# Mutating an antibody Fv against a helix-turn-helix regulator

The target was a helix-turn-helix transcriptional regulator from Paenibacillaceae.

Target sequence: MLSKLRQLRLQKGISQTYISKRLGFKHPSGYANIEMGRNRLSFEDAVIVADILGVEVSELQEDKVFFEQKLHVESKTSA

Starting Fv, with heavy (HC) and light (LC) chains each numbered sequentially: VH: QVQLVQSGAEVKKPGASVKVSCKASGYTSTLDPVHWVRQAPGQGLEWMGYIYPDNGETKYNEKFKGKATMTSDTSASTAYMELSSLRSDDTAVYYCARQEYFNDLKTYWGQGTTVTVSS VL: DIVMTQSPSTLSASVGDRVTITCKASQSIEDLLAWYQQKPGKAPKLLISDASSLQSGVPSRFSGSGSGTEFTLTISSLQPDDFATYFCQQQVLLPGTFGQGTKLEIK

Here is the predicted structure of the unmutated complex.
């Protein structure tokens, strides 16, 4: 569970499905798996999430939401 | 299968309080927020607030701040809503609804609890 | 807050009729709209998610369409079991606000 990421979303009152669709996931669970720590965001997707949450991307670093550039590419098709 | 069973109907006088319970059976997750929804007689559905059982975090509709208090007991898989200073216009059916963490468009509803406030 | 407005408030129809209920959002909700059916004394039942995705066990005579701010629930041939109240709900922001409801009555 990525506690800081989840807390920021709850504070803004934004649904997980909304973020999942904004990130281009086909299934609503795409973002929920990221909050659970099962998957990681690309840096590009982390910037999108930070913008939605009204924070700087650096504020997401505490939960290790993403690695530094290009270590892993996350699938947009999530289970 | 998740089933939500709410406590039974209540008849209260103005000024009293009531605490409605919502017990989950079957598979449960403390990540699933529990919402409370009011439906006055012949009226639509009115969202009151939610609680996340895993961390106790709540959010209330401004209309119900000071009226409703939402709590949970994760060891009992039970969420509670207490209504204070009851008035006749608090007469309604009160539903709990559990929202799936992995698909927050999916919601499981309790059967409803009728609270009647009469002098 | 996102305000959801349904029309009509009440609809009278006969078994076999095709009916249409509309829901309008005060701002774009993309396709994040759910349709619920509620019968007297019962909790709401989810029929459609994502504006058009039919839930398991829901008859194929139910369909949903729309995106952005305008959405439609259609029942292609009414059955006796379909007389109920129908609600839309947006799920972009928490709380997911409901429309005021459409009561579908037998003519």
């Amino acid at each position: 569970m990525l506690s800081k990421l989840r807390q920021l979303r709850l504070q803004k009152g934004i649904s997980q499905t909304y973020i999942s669709k904004r990130l281009g996931f086909k299934h609503p669970s795409g973002y929920a798996n990221i909050e659970m720590g099962r998957n990681r965001l690309s840096f590009e997707d982390a910037v999108i999430v930070a913008d939605i949450l009204g924070v700087e991307v650096s504020e997401l670093q505490e939960d290790k939401v993403f690695f530094e550039q290009k270590l892993h590419v996350e699938s947009k098709t999530s289970a | 299968q998740v089933q939500l069973v709410q406590s039974g109907a209540e008849v209260k006088k103005p000024g009293a309080s009531v605490k409605v319970s919502c017990k989950a059976s079957g598979y449960t997750s403390t990540l699933d927020p529990v919402h409370w929804v009011r439906q006055a007689p012949g009226q639509g559905l009115e969202w009151m607030g939610y609680i996340y059982p895993d961390n106790g975090e709540t959010k209330y509709n401004e209309k119900f701040k000071g009226k409703a208090t939402m709590t949970s007991d994760t060891s009992a898989s039970t969420a509670y809503m207490e209504l204070s200073s009851l008035r006749s216009d608090d007469t309604a059916v009160y539903y709990c609804a559990r929202q799936e963490y992995f698909n927050d468009l999916k919601t499981y509803w309790g059967q409803g609890t009728t609270v009647t406030v009469s002098s | 807050d996102i305000v959801m407005t349904q029309s009509p408030s009440t609809l009278s129809a006969s078994v076999g009729d095709r009916v249409t209920i509309t829901c309008k959002a005060s701002q774009s909700i993309e396709d994040l709209l759910a349709w619920y059916q509620q019968k007297p004394g019962k909790a709401p039942k989810l029929l459609i998610s994502d504006a058009s995705s039919l839930q398991s066990g829901v008859p194929s005579r139910f369909s949903g369409s729309g995106s952005g701010t305008e959405f439609t629930l259609t029942i292609s041939s009414l059955q006796p079991d379909d007389f109920a109240t129908y609600f839309c709900q947006q799920q972009v922001l928490l709380p997911g606000t409901f429309g005021q409801g459409t009561k579908l009555e037998i003519k």

All structures were modeled, and all binding outcomes were predicted rather than measured.

1. The first variant carried HC Tyr52Arg and LC Glu30Phe, and its predicted binding was far weaker than that of the starting design, which remained the incumbent. HC Tyr52, in CDR-H2, had rested against target Arg6 and Leu10, while LC Glu30, in CDR-L1, had grazed target Tyr18 and Arg22. The variant could not be placed reliably on the target. An arginine beside target Arg6 may have been repelled, although either mutation could have been responsible.

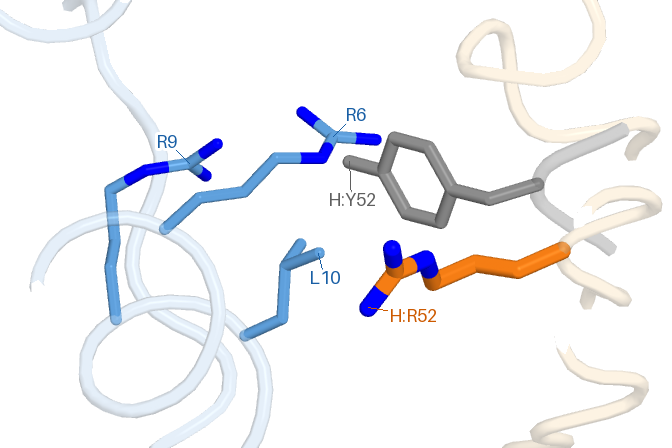
HC Tyr52Arg is shown with the old side chain in gray, the new one in orange, and target Arg6, Arg9 and Leu10 in blue. Each close-up shows one of several predicted models, with close polar atoms joined by dashes; only those that persist from model to model count as bonds in the text.

2. When HC Phe102Pro and LC Val92Tyr were introduced, predicted binding was greatly weakened, and no dependable complex emerged. HC Phe102, in CDR-H3, had covered target Ser29, Ala32, Met36 and Arg38, with a backbone hydrogen bond to Ser29. LC Val92, in CDR-L3, had touched target Tyr18 and bonded through its backbone to target Ser15. Proline lacks both an aromatic ring and an amide hydrogen, and the tyrosine may have been too bulky.

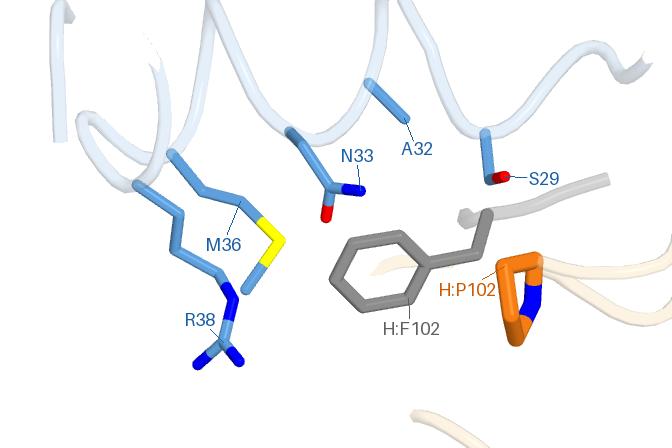
HC Phe102Pro is shown with target Ser29, Ala32, Met36 and Arg38.

3. Following HC Leu105Pro and LC Val92Ile, the Fv was predicted to bind far more weakly. HC Leu105, in CDR-H3, had contacted target Thr17, and LC Val92 had met target Ser15 and Tyr18. The new complex was too uncertain to interpret. Proline might have distorted CDR-H3, or the larger isoleucine might have displaced the hydrogen-bonded backbone of CDR-L3.

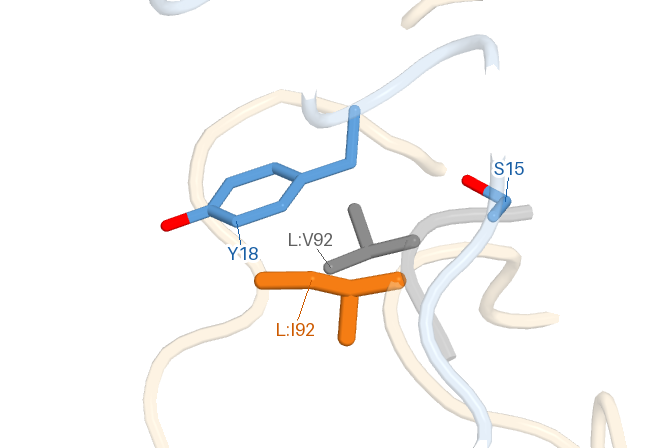
LC Val92Ile is shown with target Ser15 and Tyr18.

4. The predicted outcome for HC Asp54Glu and HC Phe102Ile, relative to the incumbent, was a large loss, again without a trustworthy binding geometry. HC Asp54, in CDR-H2, had formed a salt bridge with target Arg6. Glutamate kept the charge but lengthened its reach, and branched isoleucine may have fitted poorly where the flat ring had covered target Ala32 and Met36.

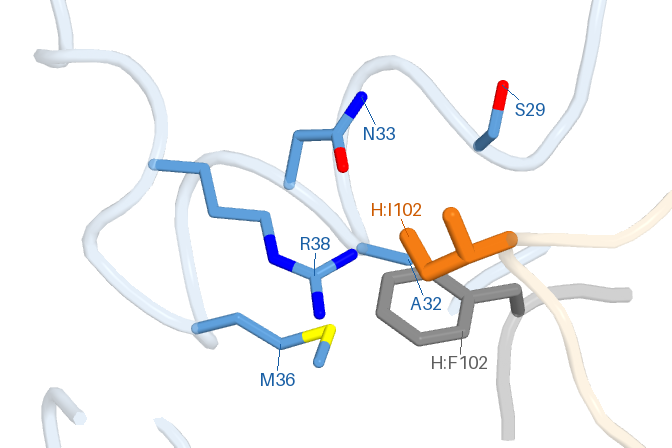
HC Phe102Ile is shown with target Ser29, Ala32, Met36 and Arg38.

5. The next variant carried LC Glu30Ile and LC Pro95Phe, and its predicted binding was stronger than the incumbent's. LC Ile30 settled against target Tyr18, plausibly because a nonpolar side chain suited the ring better than a carboxylate. Neither residue at LC position 95, in CDR-L3, made a lasting contact. Elsewhere, HC Lys59 gained a hydrogen bond to the backbone of target Gln11, HC Asp104 reached target Ser15, and LC Asp50 lost its salt bridge with target Lys21. Both mutations were carried forward.

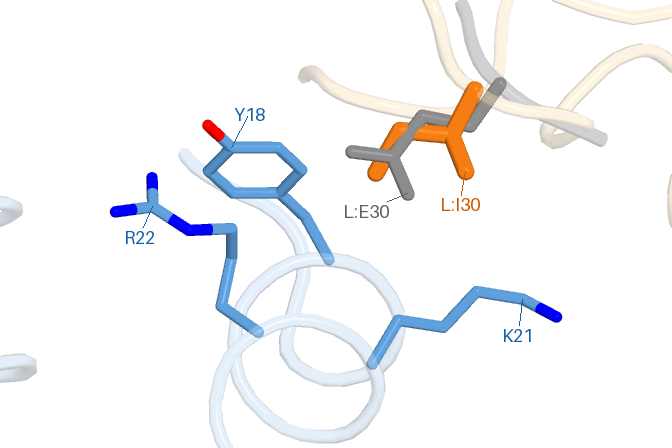
LC Glu30Ile is shown with target Tyr18, Lys21 and Arg22.

6. When HC Pro33Leu and HC Tyr52Phe were introduced, predicted binding improved. HC Leu33, in CDR-H1, reached target Leu10, which proline had not steadily touched, and HC Phe52 kept the contacts with target Arg6 and Leu10. LC Leu94 also gained packing against target Leu10, Ile14 and Ser15. Fuller burial of target Leu10 probably outweighed the loss of the salt bridge between HC Asp54 and target Arg6. This variant became the incumbent.

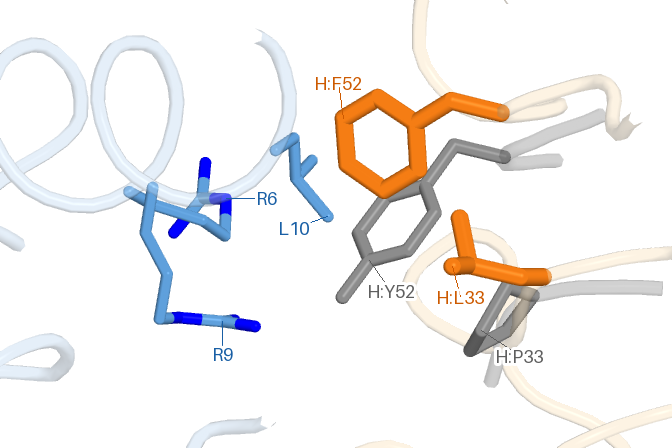
HC Tyr52Phe and HC Pro33Leu are shown with target Arg6, Arg9 and Leu10.

7. Following LC Val92Trp and LC Leu94Val, the Fv was expected to bind more weakly, and the incumbent stood. Both CDR-L3 positions kept their backbone hydrogen bonds, but tryptophan found no new partners, and the shorter LC Val94 held target Gly13 and Ile14 while losing Leu10 and Ser15. HC Tyr50 also lost its hydrogen bond to the backbone of target Leu10. Reduced packing, added bulk or both may have caused the decline.

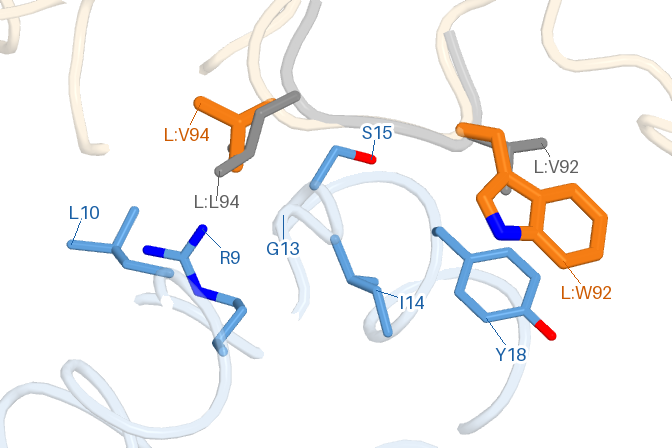
LC Leu94Val and LC Val92Trp are shown with target Leu10, Gly13, Ile14, Ser15 and Tyr18.

8. The computed outcome for HC Leu105Lys and HC Lys106Ile was a gain over the incumbent, and both were kept. Neither new CDR-H3 residue steadily touched the target, so the leucine's contact with target Thr17 disappeared. HC Tyr101 gained a hydrogen bond to the backbone of target Ala32, and HC Asp104 shifted its packing from target Ser15 and Gln16 to Thr17. LC Phe95 reached target Gly13, while HC Phe102 left target Arg38. The benefit was presumably indirect, through an adjustment of the loop.

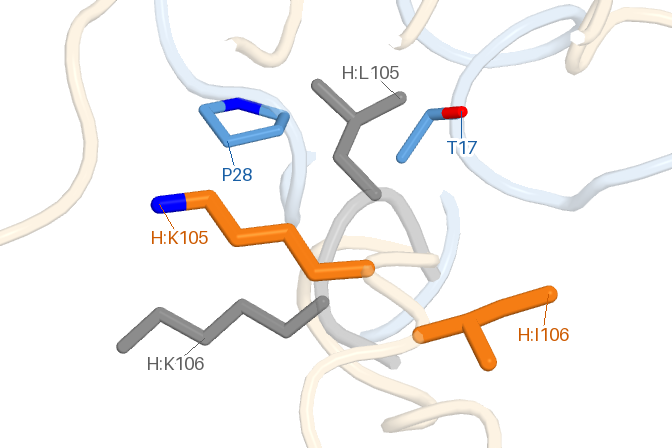
HC Leu105Lys and HC Lys106Ile are shown with target Thr17 and Pro28.

9. For the variant with HC Glu57Phe and LC Leu94Ile, predicted binding was on par with the incumbent's. HC Phe57, in CDR-H2, lay against target Leu10 and Gln11, which glutamate had only brushed. LC Ile94 kept the leucine's contacts and added target Leu10, which LC Leu94 no longer held in the incumbent. HC Asn55 also bonded to target Gln7. These additions did not explain the unchanged result, and neither mutation was retained.

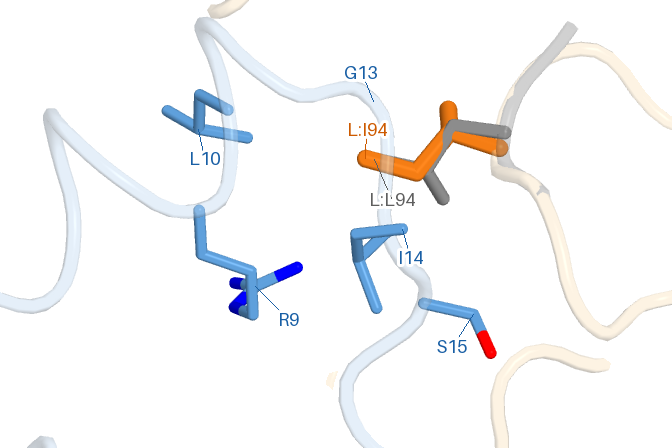
LC Leu94Ile is shown with target Leu10, Gly13, Ile14 and Ser15.

10. When HC Lys59Leu and HC Tyr101Arg were introduced, predicted binding was sharply weakened, and both were dropped. HC Tyr101 had nestled among target Gln16, Ala32, Glu35 and Met36, hydrogen bonding to Glu35 and the Ala32 backbone. Arginine kept only a backbone bond to target Gln16 and brought a positive charge close to target Arg6. In CDR-H2, HC Leu59 could not replace the lysine's bond to target Gln11. Repulsion and lost contacts probably both contributed.

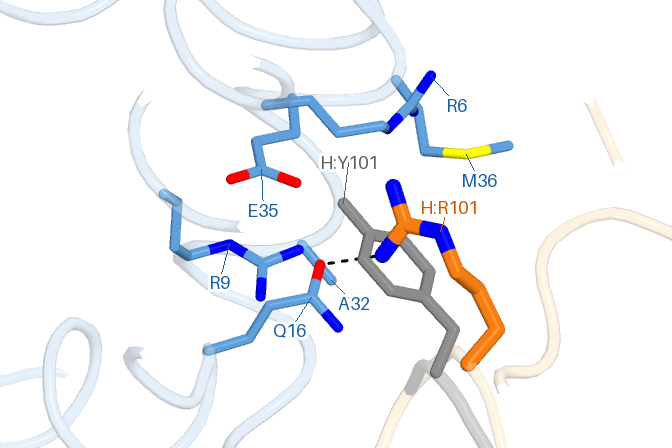
HC Tyr101Arg is shown with target Arg6, Gln16, Ala32, Glu35 and Met36.

11. Following HC Thr107Ile and LC Ser53Thr, the Fv was predicted to bind about as strongly as before. These positions, in CDR-H3 and CDR-L2 respectively, had no persistent target contact before or after mutation, which likely explained their tolerance. The incumbent was unchanged.

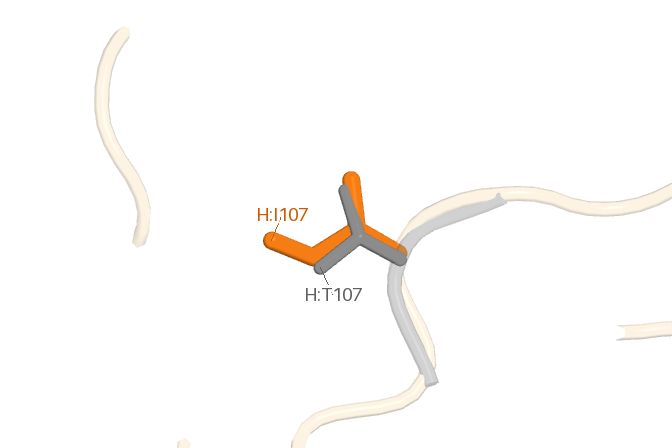
HC Thr107Ile is shown with no target residue near enough to draw.

12. The predicted outcome for HC Asn103Tyr and LC Leu32Gln was a large loss against the incumbent. HC Tyr103, in CDR-H3, made firmer contact with target Pro28. In CDR-L1, however, LC Leu32 had spanned target Thr17, Tyr18 and Lys21, and glutamine retained only Thr17. HC Tyr101 also lost its bond to target Ala32. A polar amide may have been a poor partner for the target's tyrosine ring and lysine methylenes. The pair was discarded.

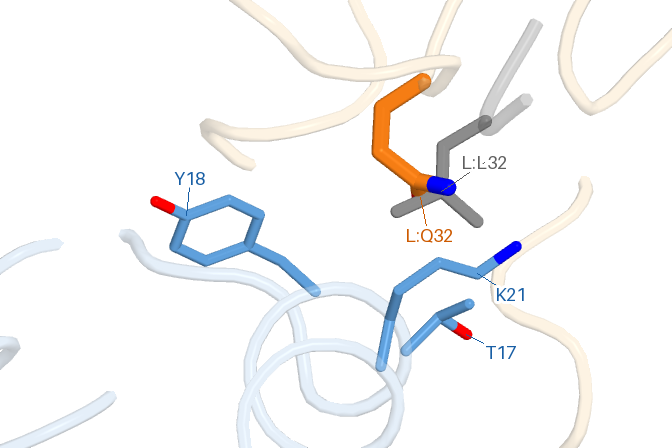
LC Leu32Gln is shown with target Thr17, Tyr18 and Lys21.

13. The next variant combined HC Phe52Tyr with HC Tyr101His, and its modeled binding was weaker than the incumbent's. The restored HC Tyr52 made the same contacts as phenylalanine. HC His101 kept the backbone bond to target Gln16 but none of the tyrosine's side-chain interactions, and neighboring HC Phe102 lost contacts with target Gln16 and Ser29. The smaller ring was therefore the likelier cause, though it was not tested alone. Neither mutation was kept.

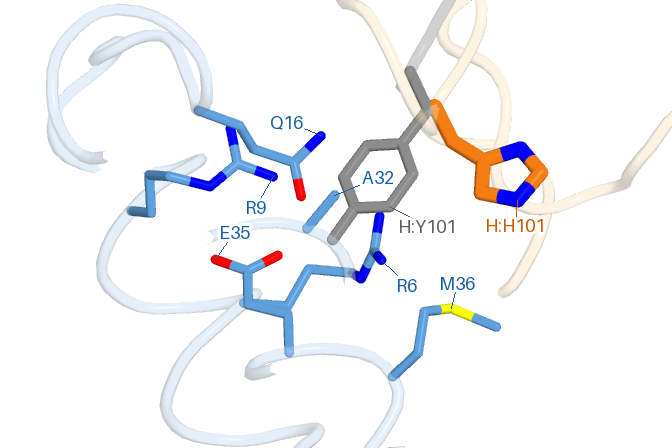
HC Tyr101His is shown with target Gln16, Ala32, Glu35 and Met36.

14. When HC Leu33Pro and HC Asn55Asp were introduced, predicted binding was weakened, and the incumbent stayed. Proline gave up the contact with target Leu10, while HC Asp55, in CDR-H2, only skimmed target Arg6. HC Asp54 regained its salt bridge with that arginine, but HC Phe52 lost its packing there, as did HC Tyr101 at target Gln16. Together with variant 6, this suggested that HC Leu33 was useful, although neither comparison isolated it.

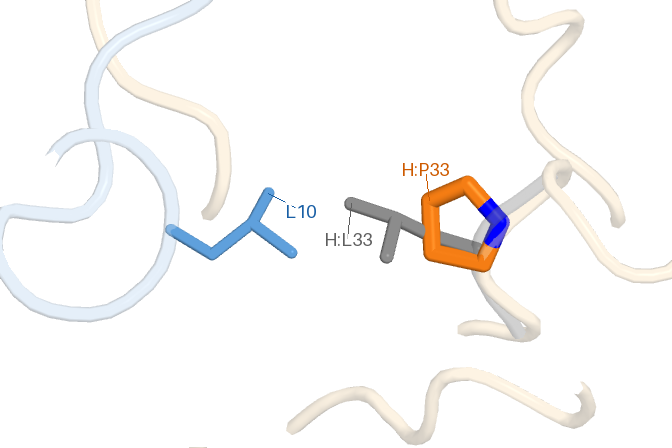
HC Leu33Pro is shown with target Leu10.

15. Following LC Ile30Gly and LC Leu32Ala, the Fv was predicted to bind far more weakly, and both mutations were rejected. The shortened residues no longer covered target Thr17, Tyr18 and Lys21, and HC Tyr101 lost its bond to target Ala32. The salt bridge between LC Asp50 and target Lys21 returned, but apparently could not make up for the missing nonpolar contact.

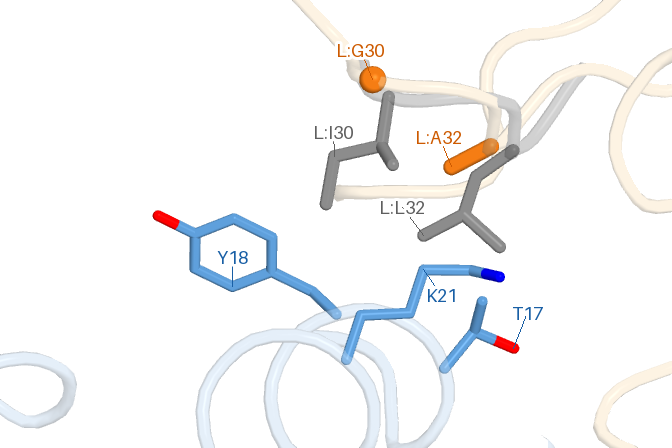
LC Leu32Ala and LC Ile30Gly are shown with target Thr17, Tyr18 and Lys21.

The best design overall was variant 8, which had a confidently modeled interface and was predicted to bind far better than the starting Fv. It carried HC Pro33Leu, HC Tyr52Phe, HC Leu105Lys, HC Lys106Ile, LC Glu30Ile and LC Pro95Phe.

Final sequence: VH: QVQLVQSGAEVKKPGASVKVSCKASGYTSTLDLVHWVRQAPGQGLEWMGYIFPDNGETKYNEKFKGKATMTSDTSASTAYMELSSLRSDDTAVYYCARQEYFNDKITYWGQGTTVTVSS VL: DIVMTQSPSTLSASVGDRVTITCKASQSIIDLLAWYQQKPGKAPKLLISDASSLQSGVPSRFSGSGSGTEFTLTISSLQPDDFATYFCQQQVLLFGTFGQGTKLEIK

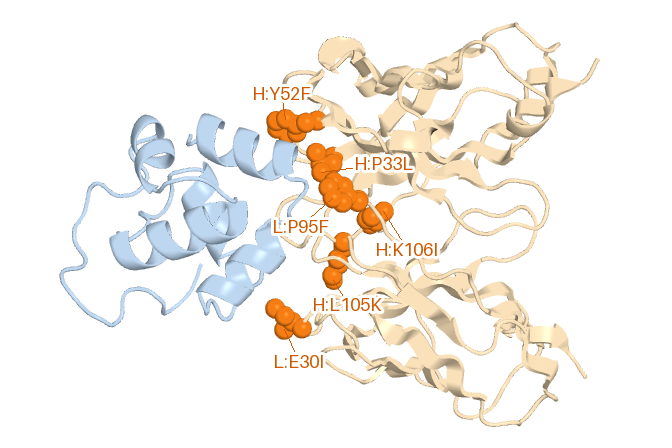
The final complex is shown with the target in pale blue, the Fv in pale orange, and side chains that differ from the start as orange spheres.

Because mutations came in pairs, preferences at single positions remained inferences. The predictions favored substantial aliphatic side chains at LC positions 30 and 32 against target Tyr18 and Lys21, with LC Asp31 supplying a salt bridge to that lysine. Around target Leu10, they favored HC Leu33 and an aromatic ring at HC position 52. Over target Ala32 and Met36, they favored HC Tyr101 and HC Phe102, with the tyrosine also bonding to target Glu35. Hydrogen bonds from HC Tyr50, HC Lys59, HC Asp104 and the CDR-L3 backbone completed the interface, with valine at LC position 92 and leucine or isoleucine at LC position 94.

The predictions disfavored arginine near target Arg6, proline at HC positions 33, 102 and 105, a smaller ring at HC position 101, and small or polar residues at LC positions 30 and 32. Overall, they favored close nonpolar packing even at the cost of the salt bridges from HC Asp54 and LC Asp50.